Sequence changes in a nanobody against an archaeal DUF488 domain protein

The starting design is a nanobody, a single antibody domain of 118 residues, and it sits across a patch of its target built from two strands, nearby helices and an exposed loop. The target is a DUF488 domain-containing protein from Archaea, and the sequence shown may be only one domain of it. Every structure and every outcome described here is computed, not measured, so the binding effects are plausible predictions and nothing firmer. Residues are numbered sequentially along each chain, not by an antibody scheme.

Target sequence: MLKESYVAKLKTLPKNAIKIAVGYPSIFSPSNELLKQFNEIKNKLMKKGMAESEARKKAWQQTDFKQRYQKEINSKPDVITKLKEIKKLAEKEEVYLYCYCGKKPCHRFLLIDMIQKLKE

Starting nanobody sequence: QVQLVESGGGLVQAGGSLRLSCAASGSITYRNNMGWYRQAPGKERELVAAIESILGSAYYADSVKGRFTISRDNAKNTVYLQMNSLKPEDTAVYYCAAEKYGGVFDYWGQGTQVTVSS

Structure prediction before any mutation:
Amino acid sequence: MLKESYVAKLKTLPKNAIKIAVGYPSIFSPSNELLKQFNEIKNKLMKKGMAESEARKKAWQQTDFKQRYQKEINSKPDVITKLKEIKKLAEKEEVYLYCYCGKKPCHRFLLIDMIQKLKE
Amino acid sequence: QVQLVESGGGLVQAGGSLRLSCAASGSITYRNNMGWYRQAPGKERELVAAIESILGSAYYADSVKGRFTISRDNAKNTVYLQMNSLKPEDTAVYYCAAEKYGGVFDYWGQGTQVTVSS
């Protein structure tokens, strides 16, 4: 079973759950360049009065975050190997991919989708 | 009680090598994410390398990729940083850190000085 979580909820997870960090400093973290551009757009929108949740959604769209992140991950064979390992673990264990904060949208959900769509 | 004890620092000429060790005791085990940070005088502490506990994957700062290698010995509860091709810019106090509970490095060693002379 493959699910997501974040640091504040980790204490509530089953004791035997496998917990894998996917935020910095993880090999699954988005590049610093992608994060910088995302945050610059988000912060600019918030300075103009937009609520953070809405600003995140727009920054995600404006950076093309989903496709850029997926391309970053797919270009790294060693990272793909680790995604296949996670998929195998999740067949027999409760596996949680987690970031520091629980905000949405976030790359942890993209990773779950990518793992579920992996062949074998 | 949790302790992280660094060793292996010292003075080395540019181009040389050092191996840092971090022995963990108490509740810190091979099941914790661990990492190495460094701080040069007048600069902020920065990540050098981290090793993830489940997959064993290693993350490196761009400035050290290809020169430094993080590894661990689960039986000794020890994490290593092999530092090759050292540069004067690598001069810093190196700190071992461990994650107690997901995503945050909560425990820190006292640090070991690495000085790279030109």

The second and third binding loops of the nanobody, CDR2 and CDR3, make most of the contact. In CDR2, Ile54 rests against target Ile18 and Ile20, and Leu55 reaches target Ile20, Phe28, Lys82 and Ile86 while its backbone hydrogen-bonds to Lys82. Ser57 touches target Ile27, Ala50 meets target Pro25, and Tyr59 covers target Tyr24 and Pro25. Leu47, from the framework, also lies on Tyr24 and Pro25. In CDR3, Val104 sits against target Tyr100 and Phe105 against target Pro25. Each mutant below is compared with the best design so far, which at the outset is this one.

The first mutant carries Y101E, in CDR3. It is predicted to bind better than the starting design and becomes the best design so far. Tyr101 makes only slight contact with target Val7 and Leu10, whereas Glu101 lies lightly near target Lys11. The likely benefit is one of charge, with an acidic side chain placed near a basic one.

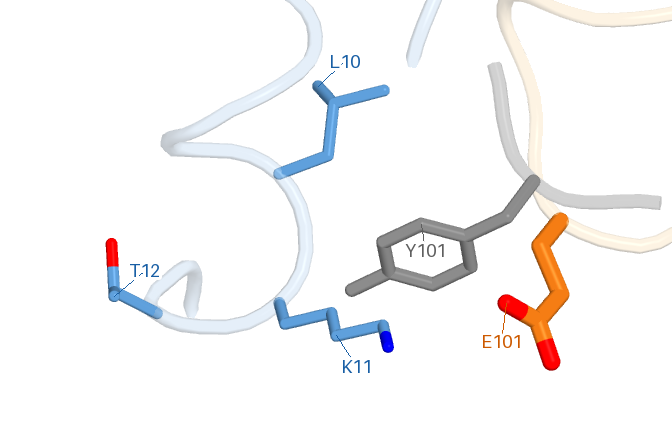
Close-up of Y101E, with the old side chain in gray, the new one in orange, and target residues Leu10, Lys11 and Thr12 in blue. Each close-up shows one of several predicted models, with close polar atoms joined by dashes; some don't hold up in repeat predictions, and the text doesn't count them.

The next mutant pairs K100R with E101Y, neighbors in CDR3. Predicted binding is weaker, so the best design so far keeps Lys100 and Glu101. Neither Lys100 nor Arg100 has a steady target contact. Tyr101 actually rests more fully on target Lys11 than Glu101 does, but it brings no negative charge to that lysine, which may be why the extra contact doesn't help. The two swaps are not separated here.

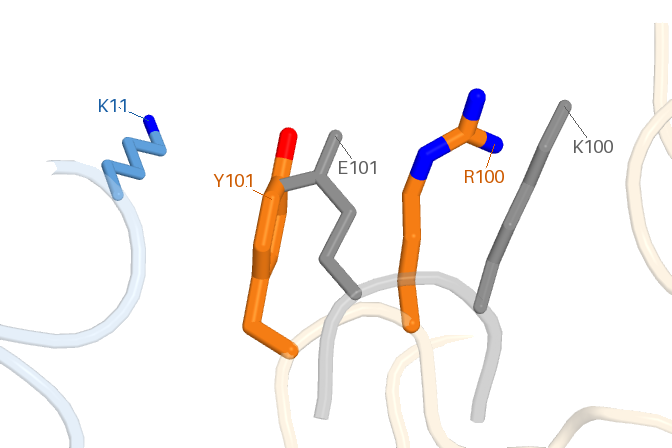
Close-up of E101Y and K100R, with target residue Lys11.

Y59D changes a CDR2 residue at the edge of the interface. This mutant is computed to be far less favorable, and it is not carried forward. Tyr59 lies across target Tyr24, Pro25 and Ser26, and with Asp59 the model no longer settles on a reliable placement. Aspartate is small and charged, so it probably cannot replace the broad aromatic surface that tyrosine offers to tyrosine and proline.

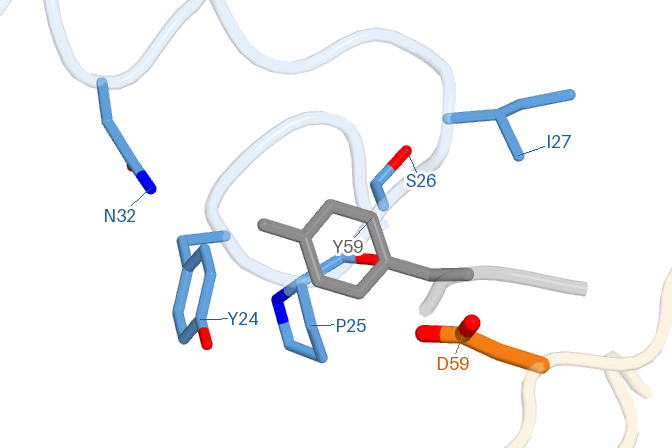
Close-up of Y59D, with target residues Tyr24, Pro25, Ser26, Ile27 and Asn32.

Another mutant combines Y30S, in CDR1, with A58G, in CDR2. It is predicted to bind more tightly, and both swaps enter the best design so far. The contacts don't show why: residue 30 has no steady contact with the target before or after, and residue 58 only grazes target Ile27 in either form. The gain belongs to the pair, and neither swap can be credited alone.

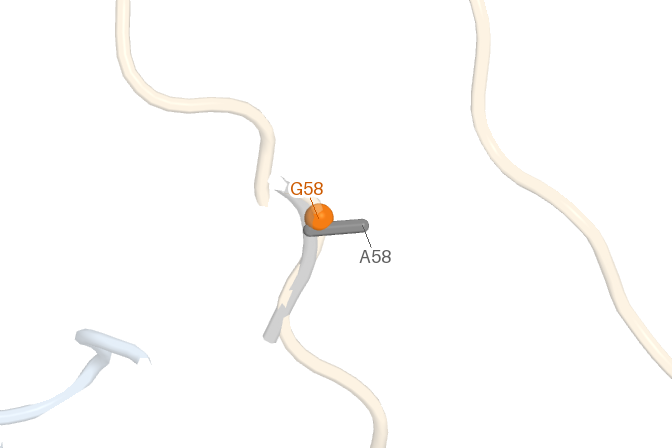
Close-up of A58G, where no target residue is close enough to be drawn.

Four swaps come together in the next mutant: N33M in CDR1, and A50I, E52L and S57Y in CDR2. The combination is predicted to destabilize the complex severely, and the best design so far is unchanged. Before the swaps, Asn33 lightly touches target Ala21 and Tyr98, Ala50 sits on Pro25, Glu52 brushes Lys19, Ile20 and Ala21, and Ser57 rests on Ile27. Afterward no placement is trustworthy enough to read contacts from. Crowding is a reasonable suspicion, since isoleucine and tyrosine are much bulkier than the alanine and serine they replace, but the four effects can't be told apart.

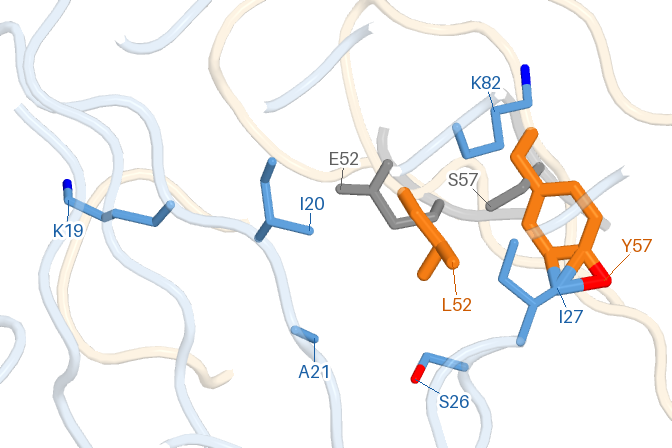
Close-up of E52L and S57Y, with target residues Lys19, Ile20, Ala21, Ser26, Ile27 and Lys82.

N33D, in CDR1, and V104L, in CDR3, are made together. This mutant is predicted to bind much worse and is dropped. Asn33 has slight contact with target Ala21 and Tyr98, and Val104 sits against target Tyr100; the model gives no dependable pose for the replacements. One possibility is that Asp33 adds a negative charge close to the binder's own Glu99, which also lies near target Tyr98.

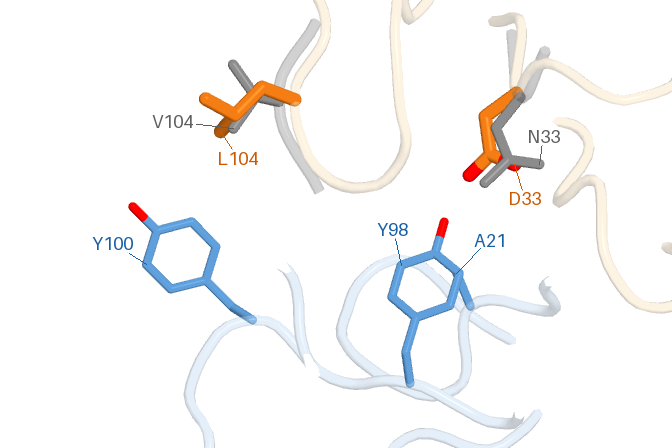
Close-up of N33D and V104L, with the variant laid onto the earlier design's pose and target residues Ala21, Tyr98 and Tyr100.

The following mutant has I54S and G58E in CDR2, with G102A and V104I in CDR3. Predicted binding is far weaker, and none of the four is kept. Ile54 rests on target Ile18 and Ile20, Gly58 and Gly102 make only light contacts, and Val104 sits on target Tyr100. The modelled pose is lost. Small, polar Ser54 seems a poor match for two isoleucines, though the other three swaps may share the blame.

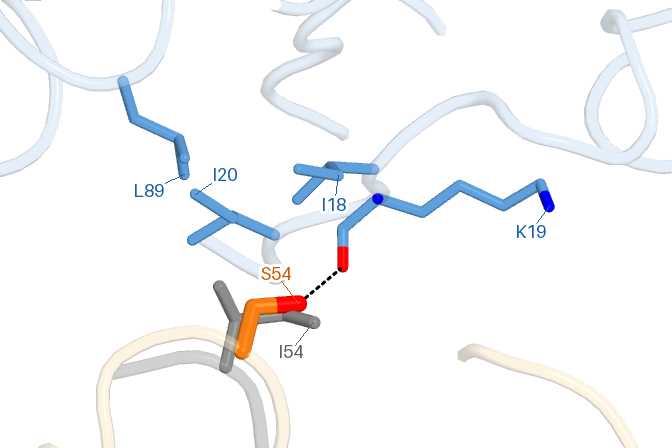
Close-up of I54S, with target residues Ile18, Lys19, Ile20 and Leu89.

E52A, L55Y and Y59W, all in CDR2, are joined by G102R in CDR3. The mutant is computed to be strongly unfavorable, and the best design so far stands. Leu55 and Tyr59 are both major contact residues, while Glu52 and Gly102 touch the target lightly; no reliable placement survives the four swaps. Several of the new side chains are larger, and arginine in place of glycine is an especially big addition near target Val7 and Leu10, so a clash is plausible. Which swap does the damage is unknown.

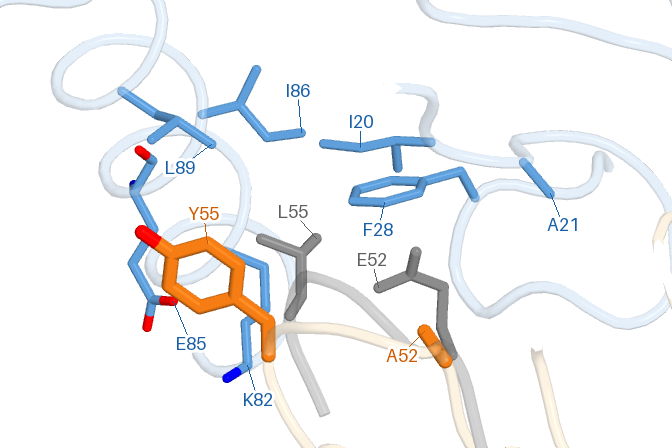
Close-up of L55Y and E52A, with the variant laid onto the earlier design's pose and target residues Ile20, Ala21, Phe28, Lys82, Glu85, Ile86 and Leu89.

A50I and Y59H alter two CDR2 residues that meet the same target loop. Together they are predicted to weaken binding greatly, and neither is adopted. Ala50 sits on target Pro25, and Tyr59 covers Tyr24, Pro25 and Ser26, but the mutant has no pose to rely on. Histidine is smaller and more polar than tyrosine, which may leave this loop less well covered; the bulkier Ile50 could matter as well.

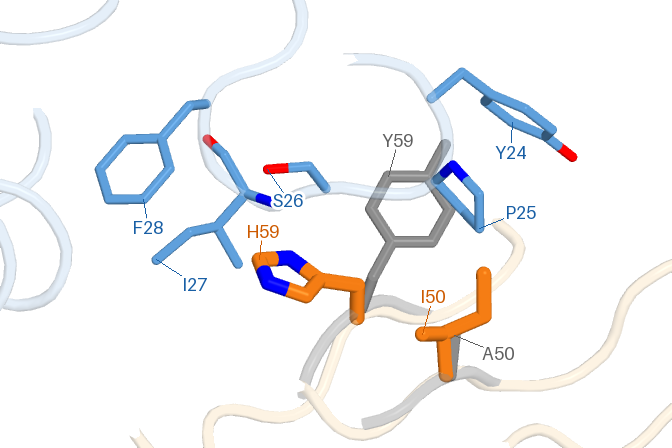
Close-up of Y59H and A50I, with the variant laid onto the earlier design's pose and target residues Tyr24, Pro25, Ser26, Ile27 and Phe28.

V104L now appears alone in CDR3. Its predicted binding is about the same as before, so the best design so far retains Val104. Both side chains rest against target Tyr100, and both are hydrophobic and similar in size, which fits the lack of change. It also suggests that V104L by itself does not account for the failure of the earlier pair with N33D.

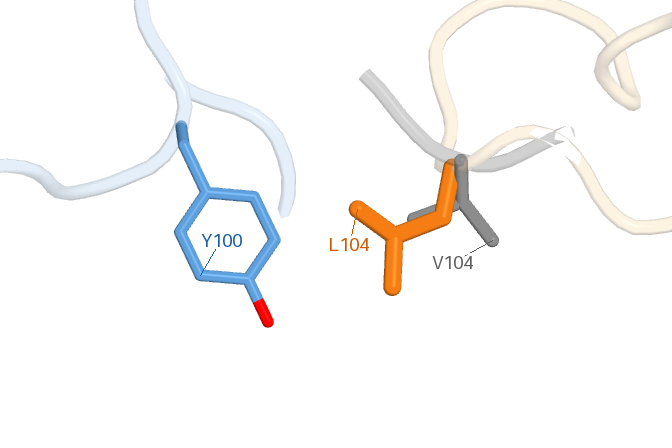
Close-up of V104L, with target residue Tyr100.

A four-part mutant brings N33D in CDR1, S53G in CDR2, and E99K and V104L in CDR3. It is predicted to bind better, and all four swaps join the best design so far. Asp33 keeps the light contact with target Ala21 and Tyr98, residue 53 touches nothing steadily in either form, Lys99 brushes Ala21 as well as Tyr98, and Leu104 reaches Val7 in addition to Tyr100. Since N33D with V104L fared badly beside Glu99, it is tempting to infer that Lys99 balances the charge of Asp33. S53G is also new here, however, so the credit stays with the group.

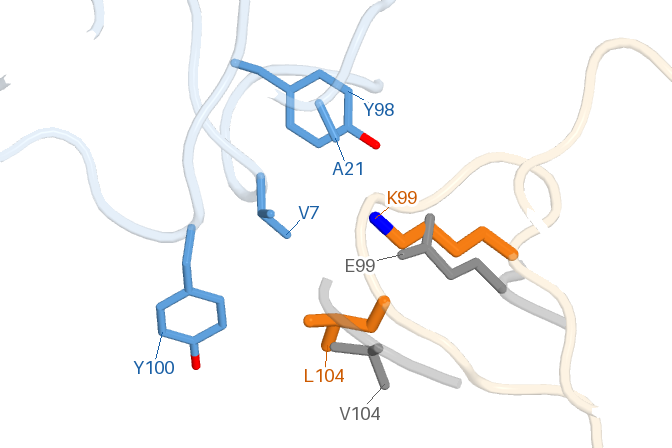
Close-up of V104L and E99K, with target residues Val7, Ala21, Tyr98 and Tyr100.

F105G removes a side chain from CDR3. The mutant is predicted to bind worse, and Phe105 stays. Phe105 lies against target Pro25, while Gly105 has no steady contact, and the neighboring Leu104 also loses its hold on target Tyr100. Glycine has no side chain with which to cover the proline, the simplest explanation for the loss.

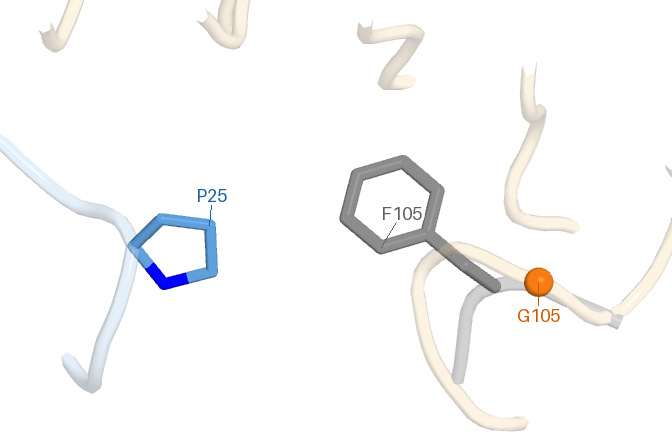
Close-up of F105G, with target residue Pro25.

R31W sits in CDR1, at the margin of the interface. It is computed to be neither better nor worse, to within a small difference, and is not carried forward. Arg31 only skims target Ile18, and Trp31 has no steady contact, though binder Lys99 gains a hydrogen bond to target Tyr98. Little was at stake at position 31 to begin with, which probably explains the flat result.

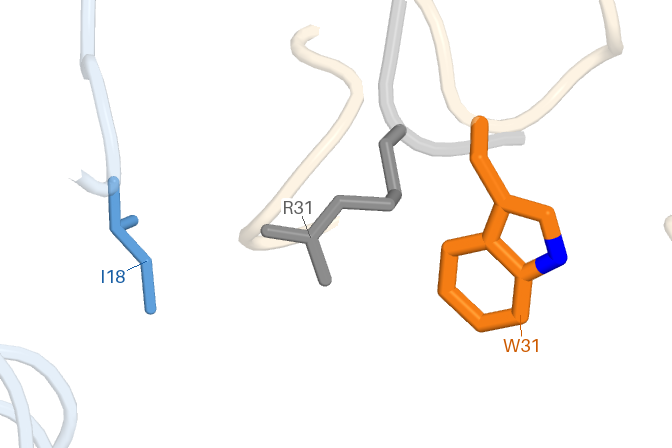
Close-up of R31W, with target residue Ile18.

With F105L, residue 105 of CDR3 becomes leucine. Predicted binding is weaker, and the best design so far keeps its phenylalanine. Leu105 loses the steady contact with target Pro25, even though the backbone of binder Gly102 gains a hydrogen bond to target Tyr98. Leucine is hydrophobic but not aromatic, so the flat ring of phenylalanine is probably part of what suits this proline.

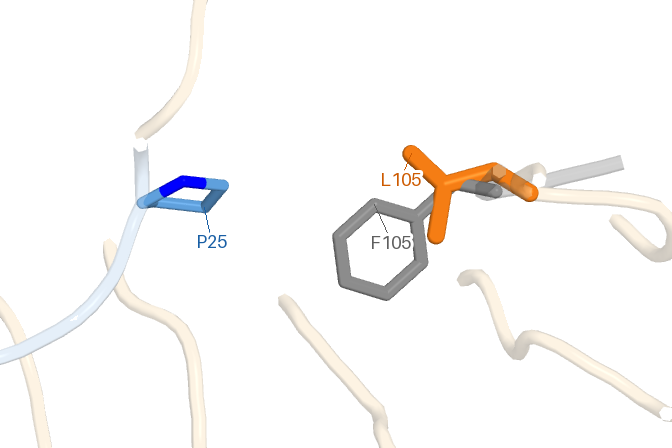
Close-up of F105L, with target residue Pro25.

S57E places an acidic side chain in CDR2. This mutant is predicted to destabilize the complex strongly, and it is set aside. Ser57 rests on target Ile27, and with Glu57 the model offers no pose it can support. A longer, charged side chain is likely to be poorly matched to a hydrophobic isoleucine.

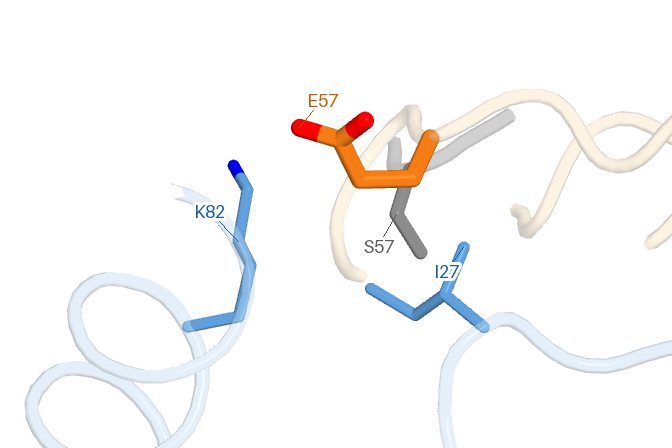
Close-up of S57E, with target residues Ile27 and Lys82.

E52D shortens an acidic side chain in CDR2. The mutant is predicted to bind about as well as its parent, and Glu52 is retained. Glu52 lightly touches target Lys19 and Ile20; Asp52 keeps only the touch on Ile20. The negative charge is preserved and the contacts are minor in both cases, so a near-neutral result is unsurprising.

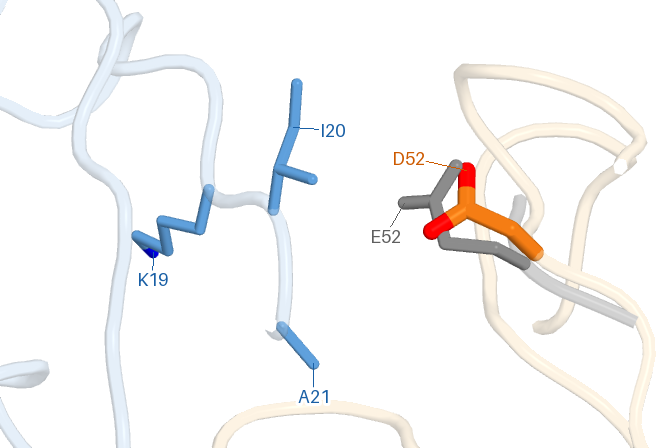
Close-up of E52D, with target residues Lys19, Ile20 and Ala21.

G103T and F105N are paired in CDR3. Together they are computed to be unfavorable, and the best design so far is unaltered. Gly103 makes light contact with target Val7, Leu10 and Tyr98, and Phe105 sits on target Pro25; neither replacement holds a steady contact. Polar Asn105 is probably a weak partner for proline, but the share owed to Thr103 is unresolved.

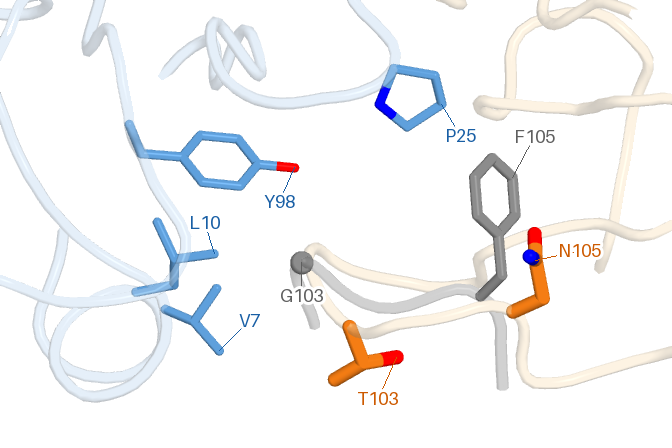
Close-up of G103T and F105N, with target residues Val7, Leu10, Pro25 and Tyr98.

S57M puts a long hydrophobic side chain into CDR2. It is predicted to bind more weakly, and Ser57 remains. Met57 touches more of the target than serine does, adding Phe28 and Lys82 to Ile27. The contacts therefore don't explain the loss; there may be a cost in fitting the longer chain that they do not reveal.

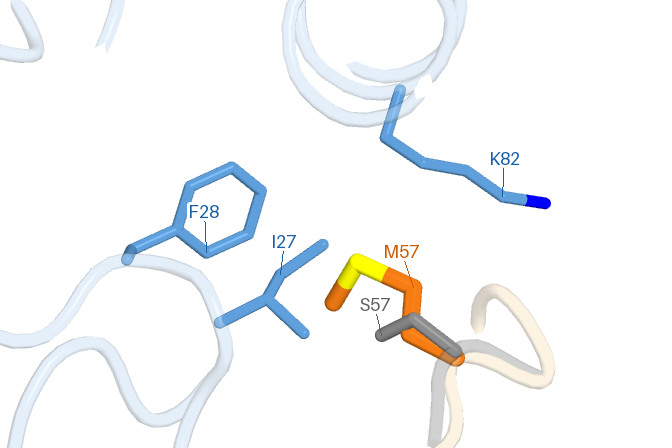
Close-up of S57M, with target residues Ile27, Phe28 and Lys82.

L55F enlarges a central CDR2 side chain. The mutant is predicted to bind far worse, and Leu55 is kept. Phe55 still meets target Ile20, Lys82 and Ile86 and adds Glu85, but it loses Phe28 and the backbone hydrogen bond to Lys82, and binder Ile54 loses its contact with Ile20. A new hydrogen bond from the backbone of Gly103 to target Tyr98 does not make up for this. The larger ring probably doesn't fit the space that leucine fills.

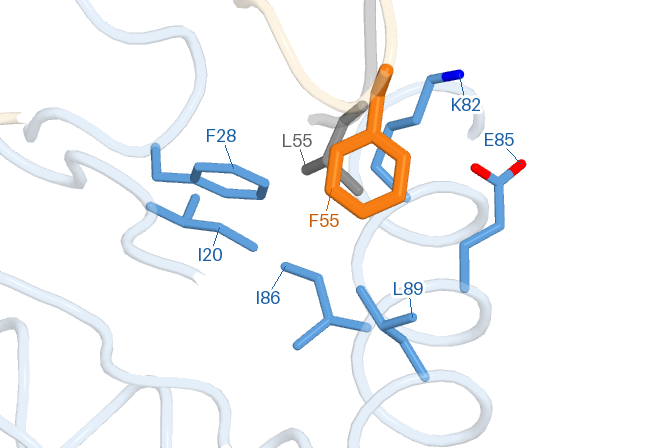
Close-up of L55F, with target residues Ile20, Phe28, Lys82, Glu85, Ile86 and Leu89.

The overall best is therefore the design that carries Y30S, N33D, S53G, A58G, E99K, Y101E and V104L. It is predicted to bind far better than the starting nanobody, and its modelled interface is confident. The original CDR2 contacts are still in place, with Tyr59 now also reaching target Ser26 and Leu104 touching both Val7 and Tyr100.

Final nanobody sequence: QVQLVESGGGLVQAGGSLRLSCAASGSITSRNDMGWYRQAPGKERELVAAIEGILGSGYYADSVKGRFTISRDNAKNTVYLQMNSLKPEDTAVYYCAAKKEGGLFDYWGQGTQVTVSS

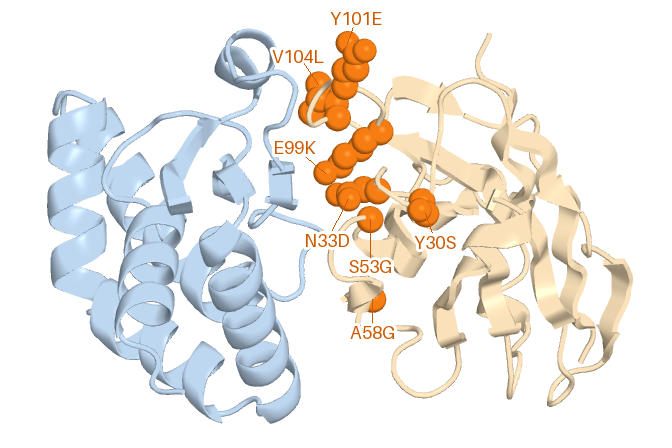
The whole final complex, with the target in pale blue, the binder in pale orange, and the side chains that differ from the start as orange spheres.

What the predictions favor on this target is a closely fitted hydrophobic core with suitable charges around it. Leucine at 55 is the clearest case: it fills the space between target Ile20, Phe28, Lys82 and Ile86, phenylalanine there is much worse, and tyrosine appears only in a failed combination. Ile54, beside target Ile18 and Ile20, looks worth keeping as a hydrophobic residue, though serine was tried only among other swaps.

The target's Tyr24 to Ser26 stretch favors aromatic cover. Tyr59 suits it, with aspartate much worse alone and histidine and tryptophan found only in failed groups. Phe105 suits Pro25, and both glycine and leucine fall short there. Alanine at 50 seems the safe choice, since isoleucine occurs in two failed combinations, neither of which isolates it. Position 57 favors a small serine: glutamate is much worse, and methionine is worse despite touching more of the target, a reminder that added contact is not the same as better predicted binding.

At 104, valine and leucine are interchangeable when tested alone. Near target Lys11, glutamate at 101 is favored over tyrosine. Position 52 accepts either acid, while residue 31 tolerates a large change. Aspartate at 33 is best considered together with lysine at 99, a pairing that is suggested but not proven. The gains that came with Y30S, A58G and S53G have no explanation in the contacts. The things to avoid are bulk at 55 and 57, charge at 57 and 59, and loss of the aromatic ring at 105.